Student: The target is a bacterial antibiotic biosynthesis monooxygenase: MIHVTATAYIVKGRRQEFIREFNANIPNVLTEKGCIQYIPTVDLVSGIERQIPPEEDTVVIIEQWKTIEDLEKHLVAPHMLEYRERVKDLVRSAELRITTSQLNSENA

The starting nanobody, numbered sequentially along its chain, is: QVQLVESGGGLVQAGGSLRLSCAASGSSSKPLVMGWYRQAPGKQRELVAAITLLGYIDYADSVKGRFTLSRDNAKNTVYLQMNSLKPEDTAVYYCNVLERRDYWGQGTQVTVSS

In silico complex, binder last:
């Protein structure tokens, strides 16, 4: 079980455009083998002191994949290339945090 | 900042072979994906083959068994060995590198004559 937090840093003022393009691709991603979760999120202003300061120009994608191989197949999928082309001028940069479940770690 | 240098295209007879190479320079990190796409006149660009940093390779069904993709992570270079070429393989072949964003080569023409 692979968990991904993908942080996209968006060009100022264009976050809703990005989310629209992202949402348009979600049906394609949800048909991929091993895709369990694929959700765009934005910072919520919570008032909780330990929260990293909320940012207007950031989208955090919350992902879950059955295996690392499924995630790698996702990266090369044709609909992902099409999506990246549509958003190329909306995204300044992105970074991934890839973690593996430690729930019942003796089963990992 | 990533620059792509493509080589290896050309004219070849059906059944022949070509080897394409693409070197990525100016990157401070290893690309997540390197690969080749192609576009024939009047058609959409399609995947030919792509290889991930961890070594997963995806081939288009039309090239499986004939084309072999490999990458040299030390040189940030991807190679496409194209064997048993068919006229249907005629297209402009574009190197693609995914680092922080997608980078594209200028394209190299591959022409397969009967």
């Amino acid at each position: 079980m692979i968990h991904v937090t993908a942080t996209a840093y968006i060009v100022k003022g264009r976050r809703q455009e990005f989310i629209r393009e992202f949402n348009a691709n979600i049906p394609n991603v949800l048909t991929e083998k091993g895709c369990i979760q694929y959700i765009p999120t934005v910072d919520l202003v919570s008032g909780i002191e330990r929260q990293i300061p909320p940012e207007e120009d950031t989208v955090v994608i919350i992902e879950q994949w059955k295996t690392i191989e499924d995630l790698e197949k996702h990266l090369v999928a044709p609909h992902m290339l099409e999506y990246r082309e549509r958003v190329k001028d909306l995204v300044r940069s992105a970074e991934l945090r890839i973690t593996t479940s430690q729930l019942n770690s003796e089963n990992a | 900042q990533v620059q792509l240098v493509e080589s290896g295209g050309g004219l070849v007879q059906a059944g022949g072979s070509l080897r394409l190479s693409c070197a990525a320079s100016g990157s401070s990190s290893k690309p997540l994906v390197m690969g080749w796409y192609r576009q024939a006149p009047g058609k959409q660009r399609e995947l030919v083959a792509a290889i991930t940093l961890l070594g997963y390779i995806d081939y288009a069904d039309s090239v499986k068994g004939r084309f072999t993709l490999s990458r040299d992570n030390a040189k940030n270079t991807v190679y496409l060995q194209m064997n048993s070429l068919k006229p249907e393989d005629t297209a402009v072949y574009y190197c693609n590198v995914l680092e922080r964003r997608d980078y594209w080569g200028q394209g190299t023409q591959v022409t397969v004559s009967s």

How does it sit?

Tutor: It lies against a helical stretch of the target. In the binder's CDR2, T52 and the backbone of L54 hydrogen-bond to target E72, while Y56 rests on target E72, K73 and V76. Binder V33, A50 and D58 also meet V76. In CDR3, L98 lies against target R84 and D102 forms a salt bridge with it. Framework residues Y37, R45 and W104 cover target L81 and E85. The structures are computed, and every effect we discuss comes from a prediction model's interface score, not a measurement.

Student: Each step alters the best design so far. What does the swap I57K do?

Tutor: The design is about level by the score, so I57 stays. Neither side chain at this CDR2 position holds a steady target contact, though binder L54 loses its backbone hydrogen bond to target E72.

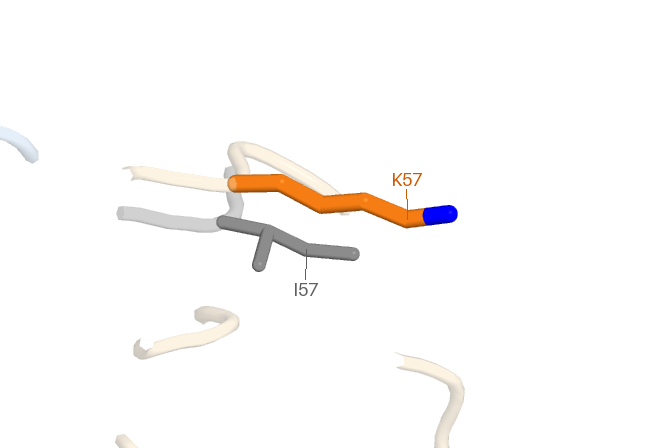
I57K, with no target residue near enough to draw; close-ups show old side chains in gray, new ones in orange and target residues in blue. Here and below, any dashes link polar atoms that lie close in one sampled model; the discussion ignores those that don't recur across predictions.

Student: What about L54I/Y56T?

Tutor: That pair is inferior by the score and is dropped. No reliable pose emerges. Threonine probably cannot cover target E72, K73 and V76 as the ring did, but isoleucine's branching at 54 could also matter.

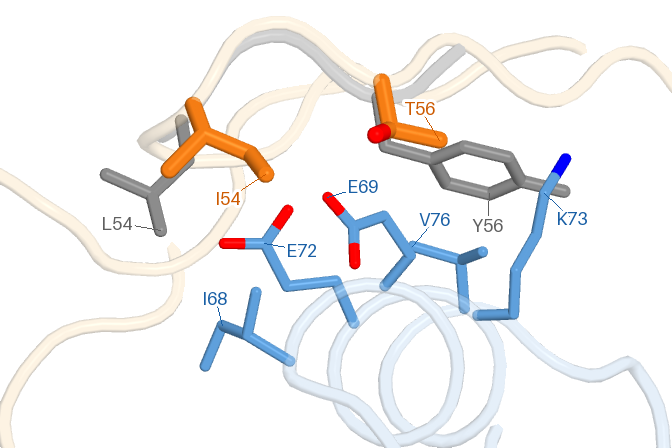
L54I/Y56T with target I68, E69, E72, K73 and V76.

Student: And T52S?

Tutor: It is expected to enhance affinity and becomes the best design so far. Serine keeps the hydrogen bond and packing with target E72. Shedding a methyl group may let the binder settle differently: its L47 and A50 now meet target L81 in place of Y37 and W104. A50 leaves target V76, and binder R45 nears the like-charged target K88.

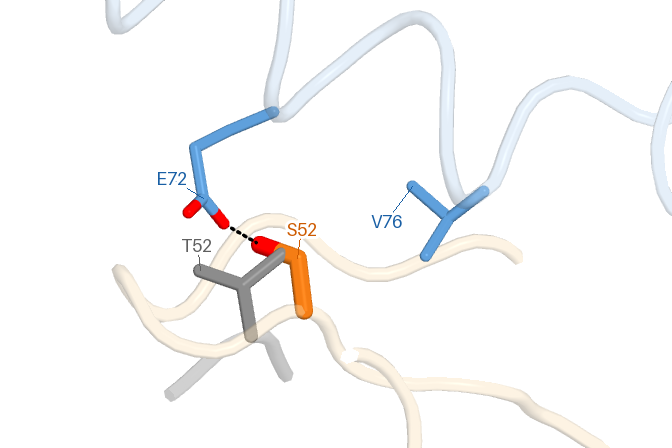
T52S with target E72 and V76.

Student: How does L32Y/Y56D fare?

Tutor: It is far inferior by the score, and we discard it. Binder L32, in CDR1, lay against target L96, and Y56 against target E69, E72 and K73; now the placement is uncertain. Aspartate beside those glutamates plausibly repels them, though the bulkier residue 32 may contribute.

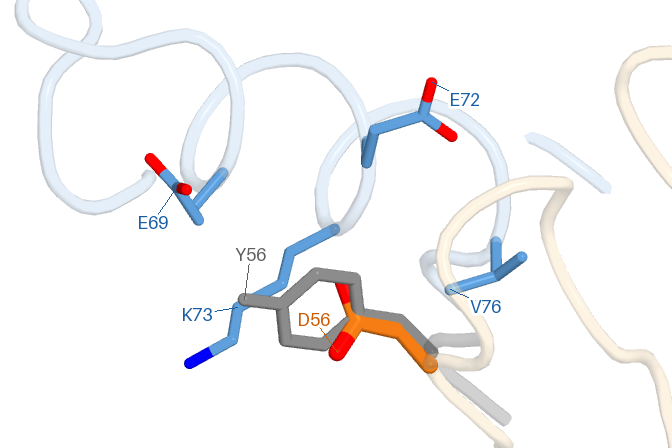
Y56D with target E69, E72, K73 and V76.

Student: What happens with S52H/L54K?

Tutor: Affinity is expected to be reduced, so neither is kept. Histidine touches target E72 and V76 but lacks serine's hydrogen bond. Lysine only grazes target I68 and E72, where leucine was well seated, and binder L53 loses its backbone hydrogen bond to E72. Either swap could be loosening the loop.

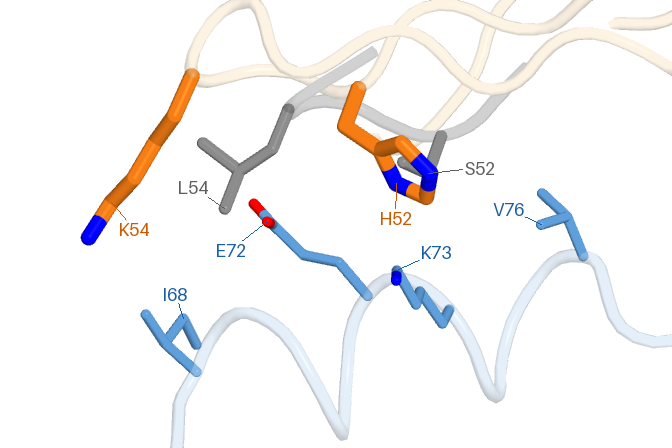
S52H/L54K with target I68, E72, K73 and V76.

Student: And Y56F/D58E?

Tutor: This is far superior by the score, and both carry forward. Phenylalanine covers target E69, E72 and K73 just as tyrosine did, so the hydroxyl seems dispensable. The longer glutamate keeps target V76 and P78 and also reaches L81. That reach may help, but the credit cannot be divided between the swaps.

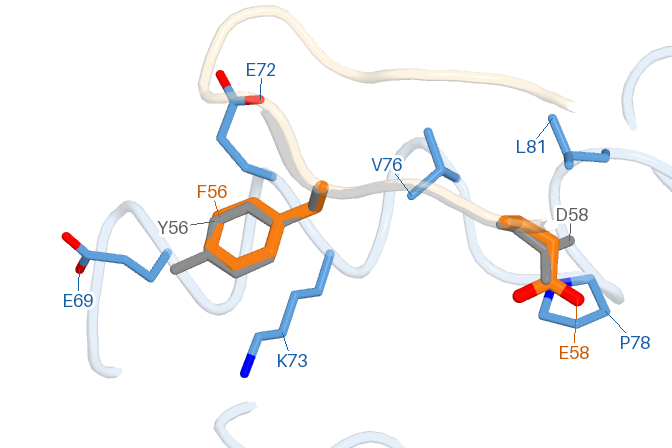
Y56F/D58E with target E69, E72, K73, V76, P78 and L81.

Student: What does F56Q/R100L give?

Tutor: An expected reduction in affinity, so we keep F56 and R100. Glutamine touches target E72 and K73 but misses E69. In CDR3, leucine retains the backbone hydrogen bond to target A94, on a strand, yet cannot form arginine's salt bridge with target E95. Both losses could count.

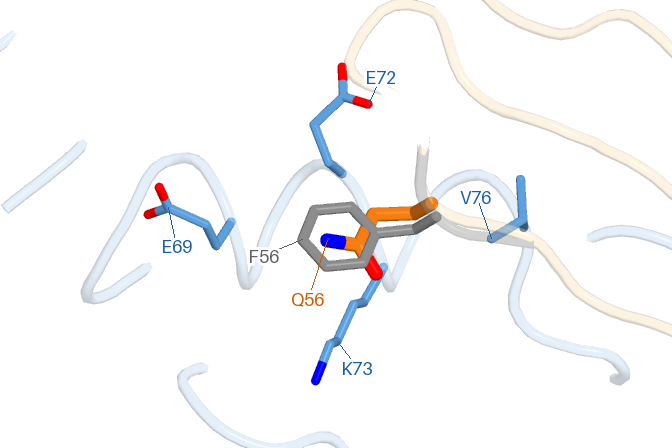
F56Q with target E69, E72, K73 and V76.

Student: What about S52P/E58A?

Tutor: By the score it is far inferior, and it is set aside. The model cannot place the binder with confidence. Proline has no hydroxyl for target E72 and constrains the backbone, while alanine is probably too short to span target V76, P78 and L81.

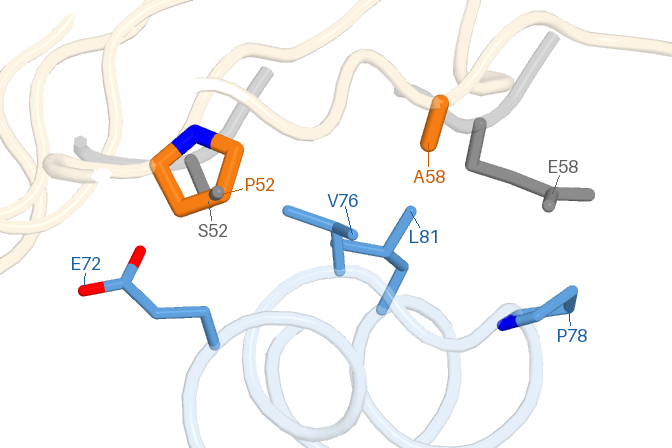
S52P/E58A with target E72, V76, P78 and L81.

Student: How about V33I/L54R?

Tutor: The pair is expected to reduce affinity greatly and is not kept. Isoleucine, in CDR1, touches target L75 and V76 as valine did. Arginine still meets target I68 and makes a salt bridge with E72, but the backbone hydrogen bonds from binder 53 and 54 to E72 vanish. Binder A50 and E58 also leave target L81. A salt bridge apparently does not make up for the altered seating.

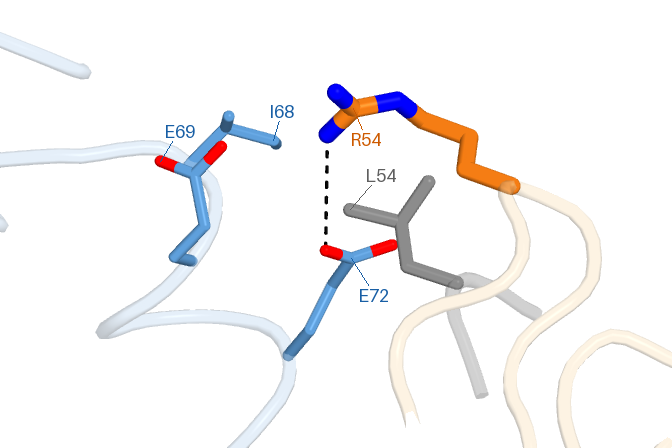
L54R with target I68, E69 and E72.

Student: And S52N alone?

Tutor: It is far inferior by the score, so serine stays. No dependable pose is found. Asparagine can form hydrogen bonds, but its larger amide may not fit where serine meets target E72.

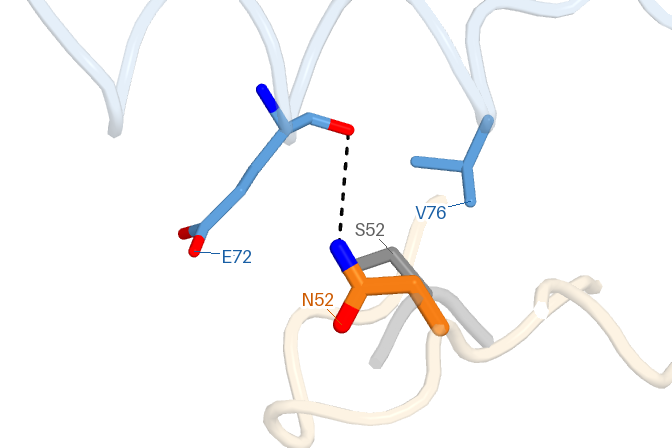
S52N with target E72 and V76.

Student: What does I51E do?

Tutor: A large reduction in affinity is expected, and I51 stays. This CDR2 isoleucine only brushed target V76, and glutamate has no steady contact. Yet binder L53 loses its backbone bond to target E72, A50 leaves target L81, and E58 leaves target P78. Perhaps isoleucine supports the loop from within, a job a charged side chain does poorly.

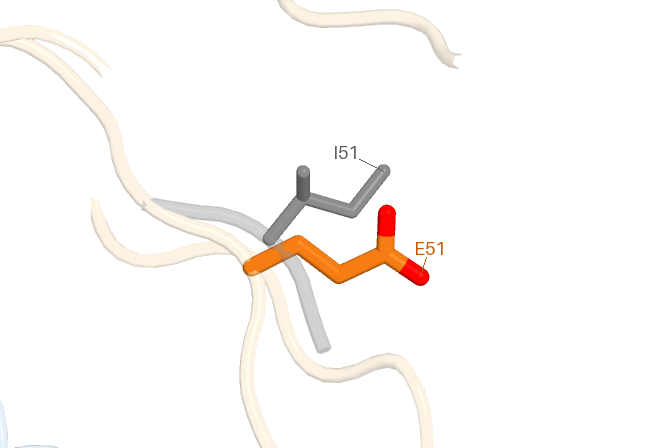
I51E, with the old binder laid onto the new pose and no target residue near enough to draw.

Student: What about S52V?

Tutor: Valine is far inferior by the score and is dropped. It presses on target E72 and L75 but offers no side-chain hydrogen bond. The pose shifts, binder L47 and A50 leave target L81, and L53 loses its backbone bond to target E72. The hydroxyl seems to help position the loop.

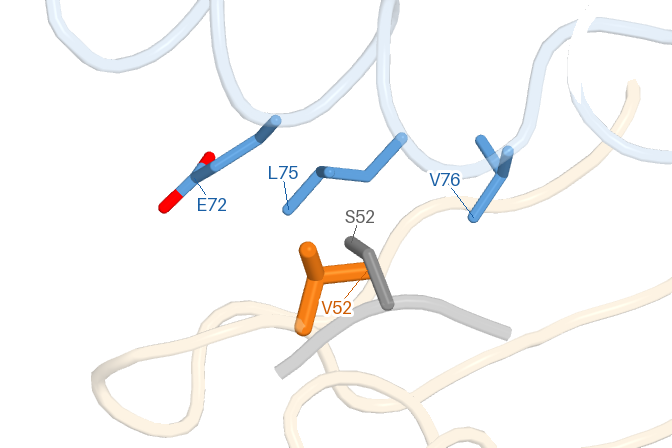
S52V with target E72, L75 and V76.

Student: And L98I?

Tutor: It is expected to reduce affinity, so leucine remains. Isoleucine still lies against target R84, but binder N96 loses its hydrogen bond to that arginine and D102 its salt bridge. Branching nearer the backbone may disturb this arrangement.

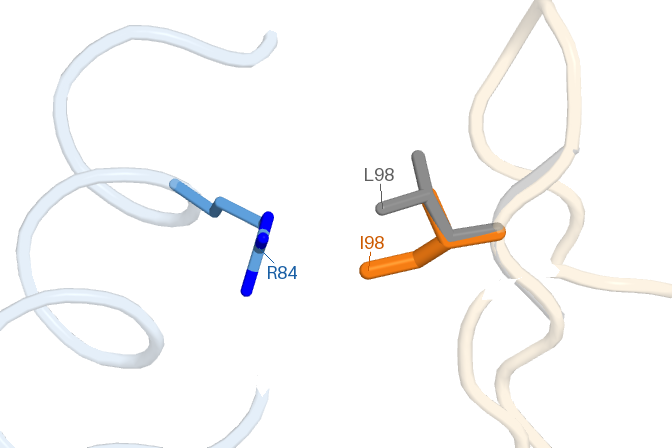
L98I with target R84.

Student: What if S52T restores the original residue?

Tutor: The result is inferior by the score, and S52 stays. Threonine keeps the hydrogen bond to target E72 and adds contact with V76. No lost contact explains this, though it agrees with the earlier preference for serine; the methyl may crowd the site.

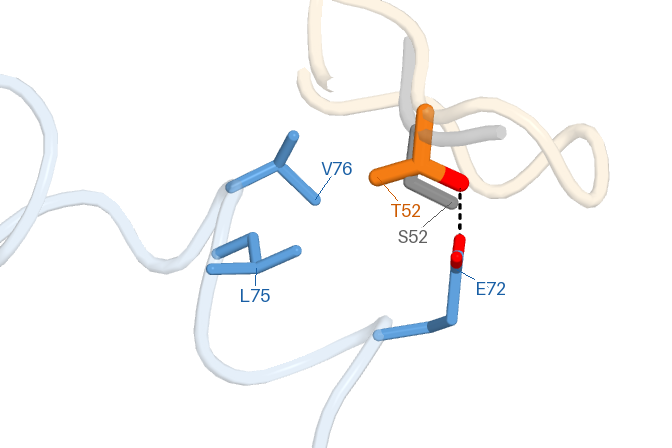
S52T with target E72, L75 and V76.

Student: How does L32K/L98N fare?

Tutor: Reduced affinity is expected, and both are discarded. Lysine gives up leucine's contact with target L96 and only skims target L75. Asparagine still meets target R84, with less nonpolar surface to offer. Poorer hydrophobic packing at either position could be responsible.

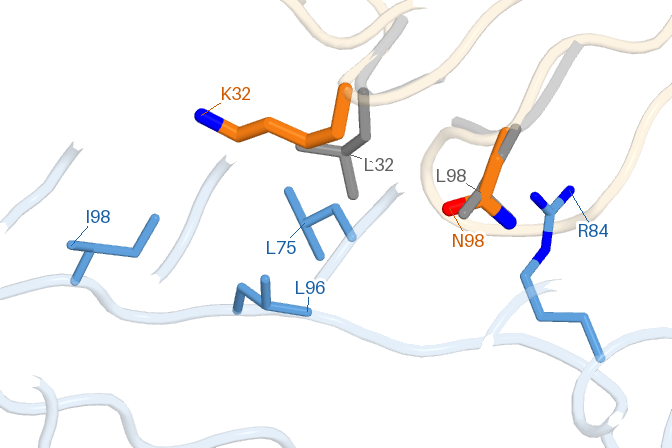
L32K/L98N with target L75, R84, L96 and I98.

Student: And K30P/L53R?

Tutor: That design is superior by the score, and both are kept. Arginine preserves the backbone hydrogen bond to target E72 and adds a salt bridge to it, a plausible source of the gain. CDR1 position 30 has no steady target contact before or after, but proline might stiffen its loop, so neither swap gets sole credit.

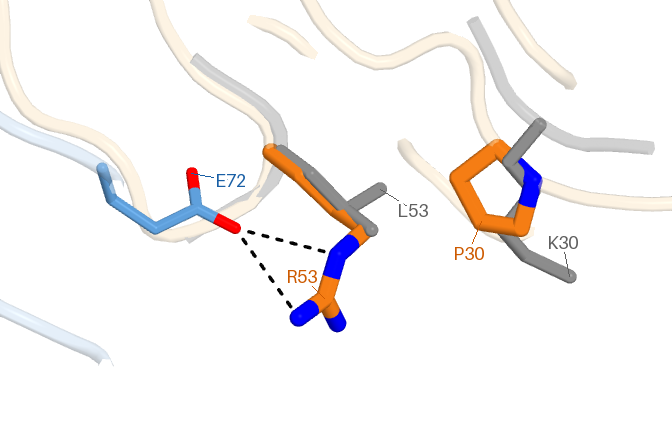
K30P/L53R with target E72.

Student: Which design comes out on top?

Tutor: The one carrying K30P/T52S/L53R/Y56F/D58E, which is far superior to the start by the score and has a confidently predicted interface: QVQLVESGGGLVQAGGSLRLSCAASGSSSPPLVMGWYRQAPGKQRELVAAISRLGFIEYADSVKGRFTLSRDNAKNTVYLQMNSLKPEDTAVYYCNVLERRDYWGQGTQVTVSS

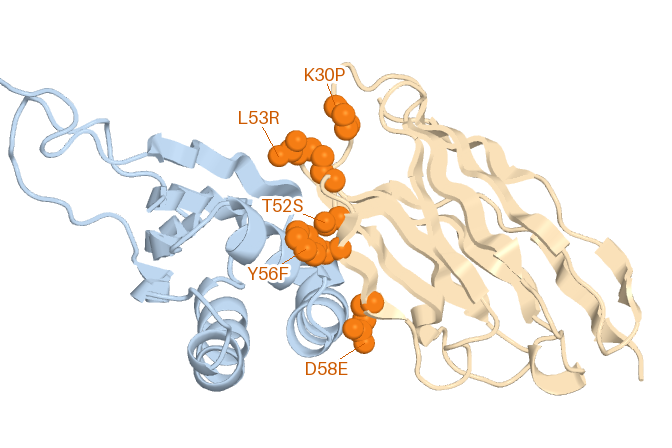
The whole final complex, with the target in pale blue, the binder in pale orange and side chains that differ from the start as orange spheres.

Student: So what does this target want from a binder?

Tutor: The predictions favor a CDR2 fitted closely around target E72: a small hydroxyl at binder 52, backbone hydrogen bonds from 53 and 54, and probably arginine at 53. They favor leucine at 54 against target I68, an aromatic ring at 56 across target E69, E72 and K73, and glutamate at 58 reaching target V76, P78 and L81. Binder V33, L47 and A50 add nonpolar cover for target L75, V76 and L81.

Further along, the favored design surrounds target R84 with binder N96, L98 and D102, and pairs binder R45 and R100 with target E85 and E95.

The predictions argue against anything larger than serine at 52, a charge at 51, and isoleucine at 98. With less certainty, because those swaps came in pairs, they also disfavor small or polar replacements for the ring at 56, replacing the leucine at 32, and a positive residue at 54, even one that forms a salt bridge.